Reading the interface between a minibinder and GrpE

The binder covers a mostly helical surface of GrpE from Bacillota, where aliphatic and aromatic side chains lie among polar and charged ones. The binder has 63 residues and folds into two helices. All structures and binding outcomes here come from computation, not measurement.

Target sequence: MEENKDLEEVLSEENVKKQEQAEGIEETAQAEEALEGEVVDEAAEKIARLEQQAAENFDKYQRCMAEFDNFRKRTTREKASLYDDGVRDTLEKLLMVVDNLERAVAAQEGKAEENDSFFKGVQMTLKQFQEVLHGLGVEEIKAMGEQFDPNLHAAVAHEDDENYGENEIILEMLKGYKYKDKVIRHSMVKVAN

Starting binder: SMTKEQLKILLALNTAMGIAIYAIATMQAPANGEPEPSEEIKEILKKMPEGYKKIKEELEKLD

Predicted structure:
């Protein structure tokens, strides 16, 4: 998203021009010396002090604007991170509900009558929900038949079995999920060999 | 044909899941630095009420 960068740049540019103008005024003091009176010298000294004070105030303003800009950028990044943490926390809890629904559907799938409209209603609701979660950026971590990867999977059981490869995942006990390429929950798996 | 109780269960499920998905979708926009959800997400959110409406209509026919 584009920031309010244009406002900050305009203010910054105007401040620089103001500082340059104040410095230029100080350099024209030679015309004032042409009068050569003590009164002229007093007025020239006062003008020089005011120009110096204006330059100092302009410099302080520029530093303040830089500090404000740095604070604004940092705060924007922190807010985005907090919202993203909230999404992940919500997903963790929601996925436990999805797990239970998937388990319930699986338990009935082999026993369900073809005209059981309630089971089909639940099944379609779960499928729709899974599609929506996928559209939001939630992806299942591939587990069955894959090579165990501690960044993606948590091995909770191990078995030696000649029918499988080295460190091969042979059972998915809990689905893992990731969101925006970050793991929300590791797959809990049984690994062979 | 579903019973009234079965329709109430489906309605409750759809409502709870819809609220959760809506919460996630509304947090995604600020997480991405955007003022509101993308058009793709808005379409997803529009489709969720359709199931709710159908279940509610069926329930009202049984009353």

Edits always refer to the binder, and each design is made from, and compared with, the best design so far.

1. Q: In the binder's first helix, Gln6 lies against target Phe118; in the second, Ile41 meets target Leu136. What does Q6R/I41V do? A: Predicted affinity falls, and no reliable pose emerges. Arginine adds charge beside an aromatic ring and valine shortens a hydrophobic contact, so either could be responsible.

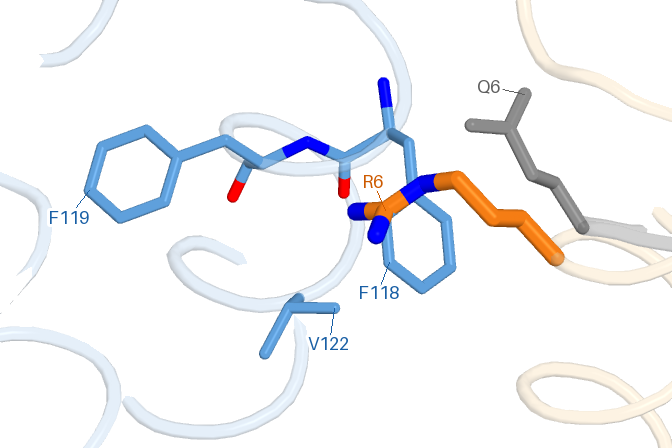
Q6R near target Phe118, Phe119 and Val122, overlaid on the earlier pose, with the old side chain gray, the new one orange and target residues blue. Each close-up shows one of several predicted models, with close polar atoms joined by dashes; the text follows the consensus of the predictions, so the two can differ.

2. Q: Gln28, late in the first helix, hydrogen-bonds to target Tyr179 and the backbone of Leu136. How does Q28H fare? A: It is disfavored by the calculation, which cannot place the binder with confidence. In this setting, a rigid ring may struggle to reproduce the flexible amide's bonds.

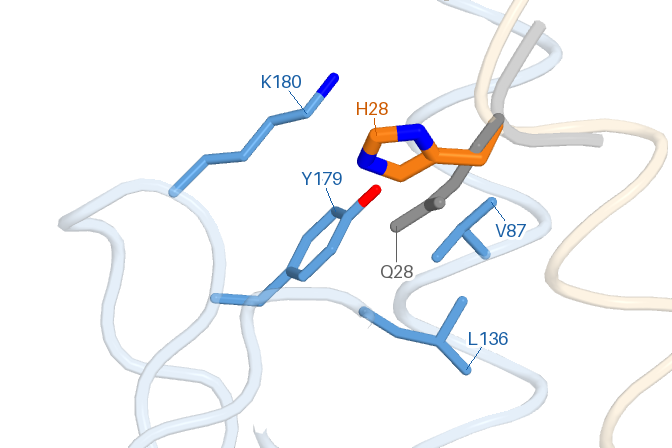
Q28H overlaid on the earlier pose, near target Leu136 and Tyr179.

3. Q: Binder Ile21 contacts target Phe129, Val132 and Leu136, while Ile44 on the second helix contacts Val132 and Gly135. What follows from I21R/I44M? A: Predicted affinity falls, leaving the pose uncertain. Burying arginine among hydrophobic residues is a likely cost, though methionine may contribute.

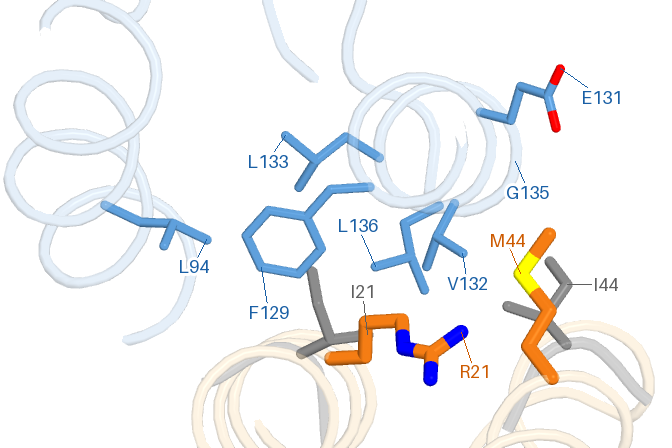
I21R/I44M overlaid on the earlier pose, near target Phe129, Val132 and Leu136.

4. Q: Binder Asn14 grazes target Thr125, and Ile21 sits against the Phe129 patch. What about N14T/I21A? A: Predicted affinity rises, and both edits are kept. The new residues make only light contact, but binder Ala20 now reaches Phe129 and Met48 reaches Gln128, while contacts with target Leu101 and Thr90 are lost. A smaller residue 21 may let the helices settle differently, although neither edit is tested alone.

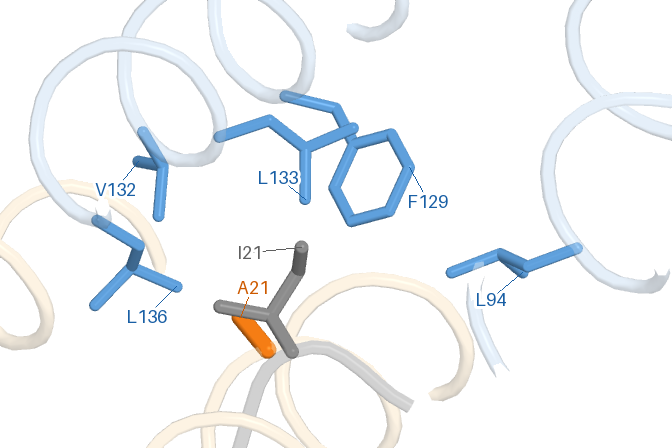
I21A near target Phe129, Val132 and Leu136.

5. Q: Ala20, midway along the first helix, touches target Leu94 and Phe129. What is the effect of A20V? A: Predicted affinity falls sharply, and no dependable pose is found. Valine is branched and less suited to helices, and probably crowds this close approach.

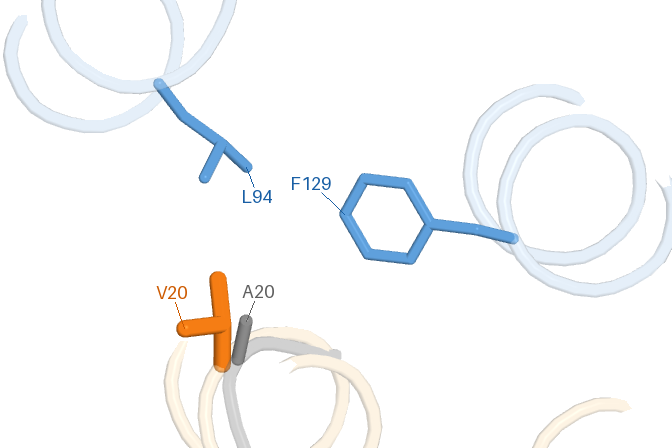
A20V beside target Leu94 and Phe129.

6. Q: Pro30, near the end of the first helix, rests on target Tyr83. How does P30K compare? A: The calculation favors it, and it is carried forward. Lysine still lies on Tyr83. Binder Gln6 gains a hydrogen bond to Asn115, Leu13 meets Leu101 and Ile24 meets Val87, while Asn32 loses its bond to Lys180. Removing proline may relax the helix while lysine's hydrocarbon stem preserves the ring contact.

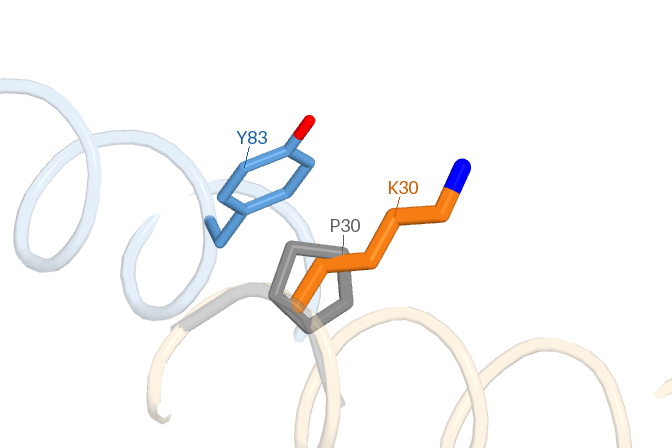
P30K beside target Tyr83.

7. Q: Binder Gln6 now touches target Asn115 and Phe118, and Gln28 bonds to Leu136 and Tyr179. What does Q6E/Q28H do? A: Predicted affinity rises, so both stay. His28 keeps both hydrogen bonds and also leans on Leu136, whereas Glu6 has no stable partner. The pose shifts, bringing binder Met2 and Leu10 to Phe119. Since Q28H alone is disfavored in design 2, its effect seems to depend on Glu6 or the intervening edits.

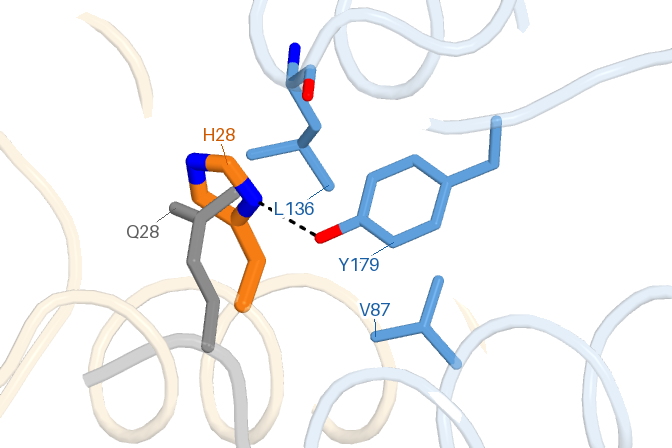
Q28H near target Val87, Leu136 and Tyr179.

8. Q: Ala31 in the first helix touches target Tyr83, and Leu45 in the second touches Val132. What comes of A31L/L45F? A: The pair is strongly disfavored by the calculation, with no trustworthy pose. Both edits add bulk at existing contacts, so crowding is plausible at either.

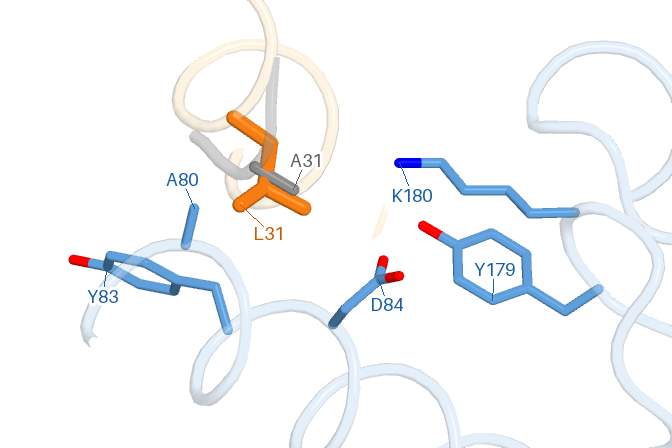
A31L near target Ala80, Tyr83 and Asp84.

9. Q: Ser1, at the binder's tip, brushes target Glu114, and Lys54 on the second helix has no lasting target contact. How does S1T/K54V fare? A: Predicted affinity drops steeply. Thr1 finds no steady partner, yet Val54 meets target Ser117 and Gly121, and binder Lys47 gains a backbone hydrogen bond with Gln128. These contacts do not explain the loss.

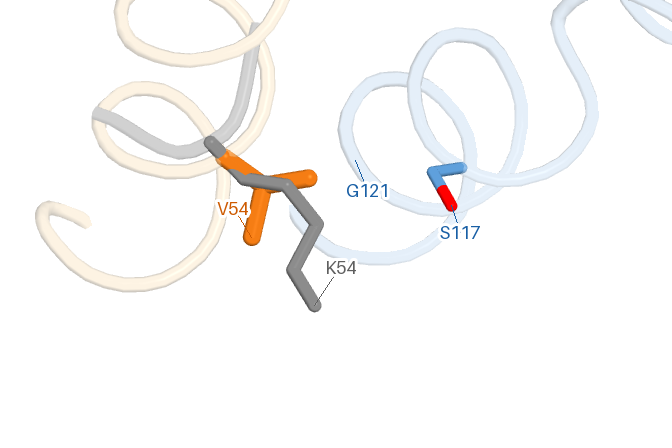
K54V near target Ser117 and Gly121.

10. Q: Met2 in the binder's opening loop touches target Phe119, and Met27 in the first helix spans Tyr83, Gly86, Val87 and Thr90. What about M2L/M27I? A: A large fall in predicted affinity follows, and the pose is unresolved. Branched isoleucine may fit the shallow surface over Gly86 less well than flexible methionine, but Leu2 could share the blame.

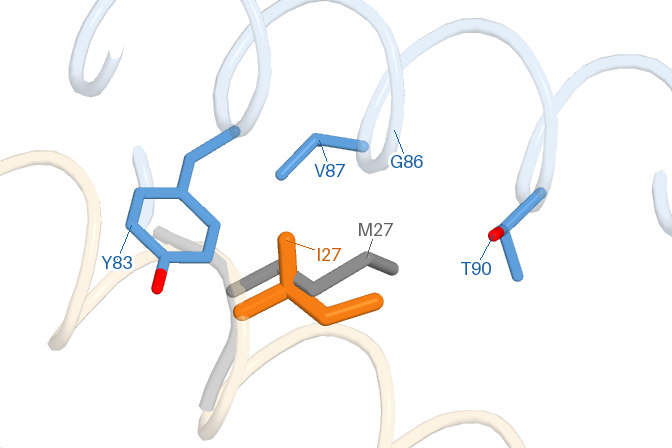
M27I near target Tyr83, Gly86, Val87 and Thr90.

11. Q: Binder Ala31 touches target Tyr83, and Met48 on the second helix lies against Gln128 and Phe129. What does A31L/M48W do? A: The calculation strongly disfavors it and gives no reliable placement. Leu31 recurs from design 8, making it a suspect, but bulky tryptophan could also push the helices apart.

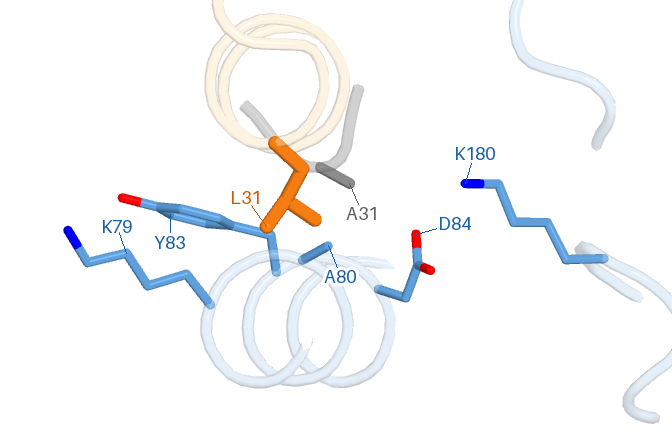
A31L overlaid on the earlier pose, near target Ala80, Tyr83 and Asp84.

12. Q: Binder Thr14 rests on target Thr125, and Glu50 on the second helix skims Met124. What follows from T14F/E50D? A: Predicted affinity falls a long way. Phe14 reaches Leu101, Val122 and Thr125, and Asp50 still skims Met124, but the Phe119 contacts disappear, as does that of binder Met17 with Thr125. The ring may displace its neighbors, though aspartate could also weaken the helix.

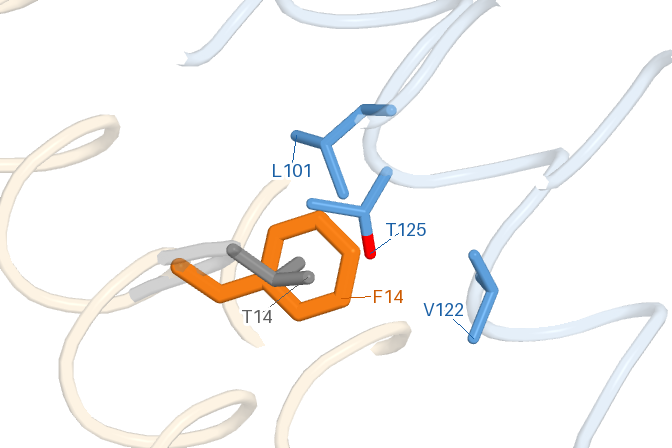
T14F near target Leu101, Val122 and Thr125.

13. Q: Met17 in the first helix contacts target Leu101, Thr125, Leu126 and Phe129, while Gly51 in the second hovers by Gly121, Met124 and Thr125. How does M17L/G51N compare? A: It is favored by the calculation and becomes the best design so far. Leu17 contacts only Phe129, Asn51 hydrogen-bonds to Thr125, and binder Met2 moves from Phe119 back to Ser117 and Phe118. The new bond or leucine's lower flexibility could explain the gain.

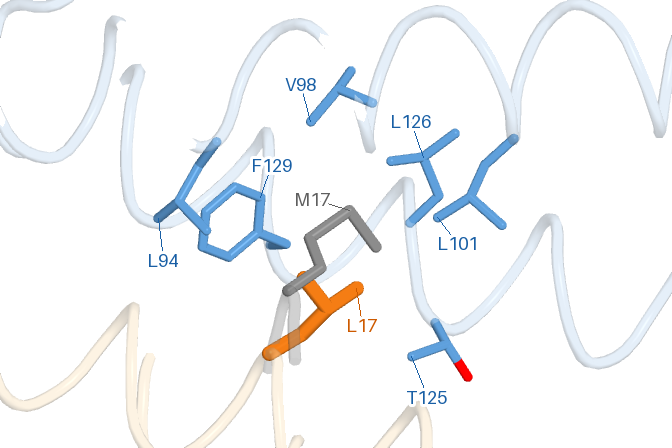
M17L near target Leu101, Thr125, Leu126 and Phe129.

14. Q: Binder Ser1 has no steady partner, and Ile44 contacts target Glu131 and Val132. What is the effect of S1G/I44F? A: Predicted affinity falls. Gly1 grazes Ser117, and Phe44 keeps Val132 but loses Glu131, while binder His28 and Lys47 gain packing on Tyr179 and Gln128, respectively. The contacts offer no clear cause.

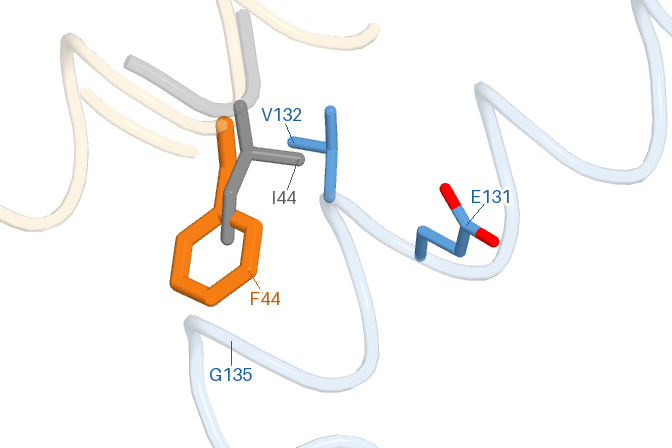
I44F near target Glu131, Val132 and Gly135.

15. Q: With binder Ser1 free of the target, what does S1G do alone? A: Predicted affinity is essentially unchanged, and serine stays. Glycine makes no steady contact either. This points toward Phe44, or the combination, as the cost in design 14.

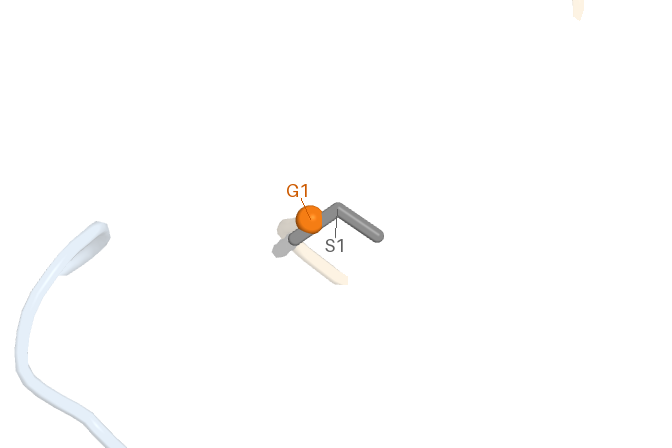
S1G, with no target residue close enough to draw.

16. Q: Binder Ile44 meets target Glu131 and Val132, while Tyr52 on the same helix has no stable target contact. What about I44F/Y52R? A: Predicted affinity holds about level, and neither edit is kept. Phe44 again touches only Val132, and Arg52 stays unengaged. Phenylalanine thus seems tolerable in some combinations, with no evident benefit.

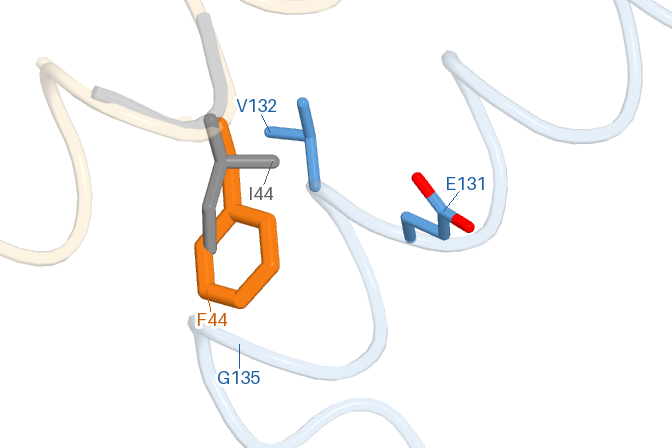
I44F beside target Glu131, Val132 and Gly135.

17. Q: Binder Ala20 touches target Phe129, and Lys47 on the second helix forms a salt bridge with Glu131. How does A20V/K47E fare? A: The calculation disfavors it. Val20 touches Leu94 and Phe129, but binder Ala21 loses Val132 and Met48 loses Gln128. Glu47 puts a negative charge beside Glu131. Repulsion probably contributes, though design 5 suggests valine could be enough.

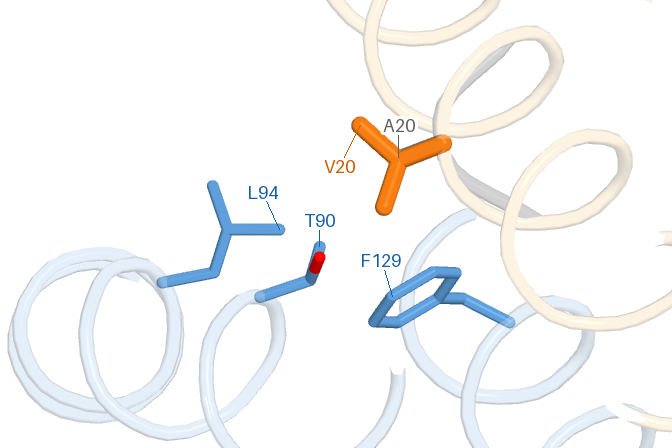
A20V near target Thr90, Leu94 and Phe129.

18. Q: Binder Leu17 lies on target Phe129, and Leu45 on Val132. What comes of L17Q/L45F? A: Predicted affinity falls sharply, with no credible pose. Glutamine brings an amide into hydrophobic surroundings, and Phe45 recurs from design 8; either may disrupt the fit.

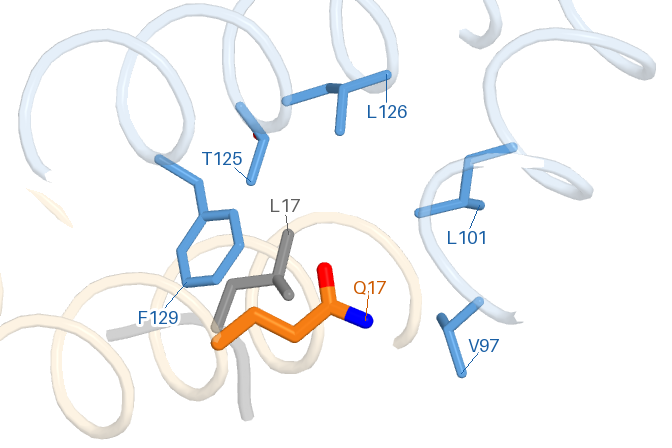
L17Q overlaid on the earlier pose, near target Leu101, Leu126 and Phe129.

The best design overall is design 13, carrying Q6E/N14T/M17L/I21A/Q28H/P30K/G51N. It is strongly favored over the start by the calculation, and its interface is predicted with confidence.

Final binder: SMTKEELKILLALTTALGIAAYAIATMHAKANGEPEPSEEIKEILKKMPENYKKIKEELEKLD

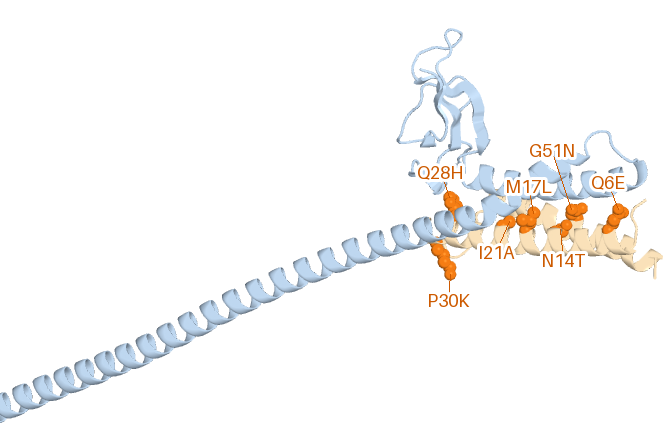
The final complex, with the target pale blue, the binder pale orange and side chains that differ from the start as orange spheres.

What does GrpE want from a binder? The predictions favor compact hydrophobic side chains around target Phe129, Val132 and Leu136: leucine at binder position 17 and alanine at 20 and 21, flanked by Ile24, Ile41, Ile44, Leu45 and Met48. At one end, binder Met2, Ile9, Leu10 and Leu13 cover the surface around target Phe118 and Val122. At the other, binder Met27 and Lys30 lie on Tyr83.

The favored design also matches the target's polar groups. Binder Thr14 and Asn51 hydrogen-bond to Thr125, His28 to Tyr179 and Asn32 to Lys180, while Lys47 pairs with Glu131.

The clearest residue to avoid is valine at binder position 20, and lysine is preferred to proline at 30. Evidence from paired edits, which is less certain, argues against arginine at 21, glutamine at 17, negative charge at 47, isoleucine at 27, valine at 54, and added bulk at 14, 31, 45 or 48. Extra contacts alone do not reliably raise predicted affinity on this surface.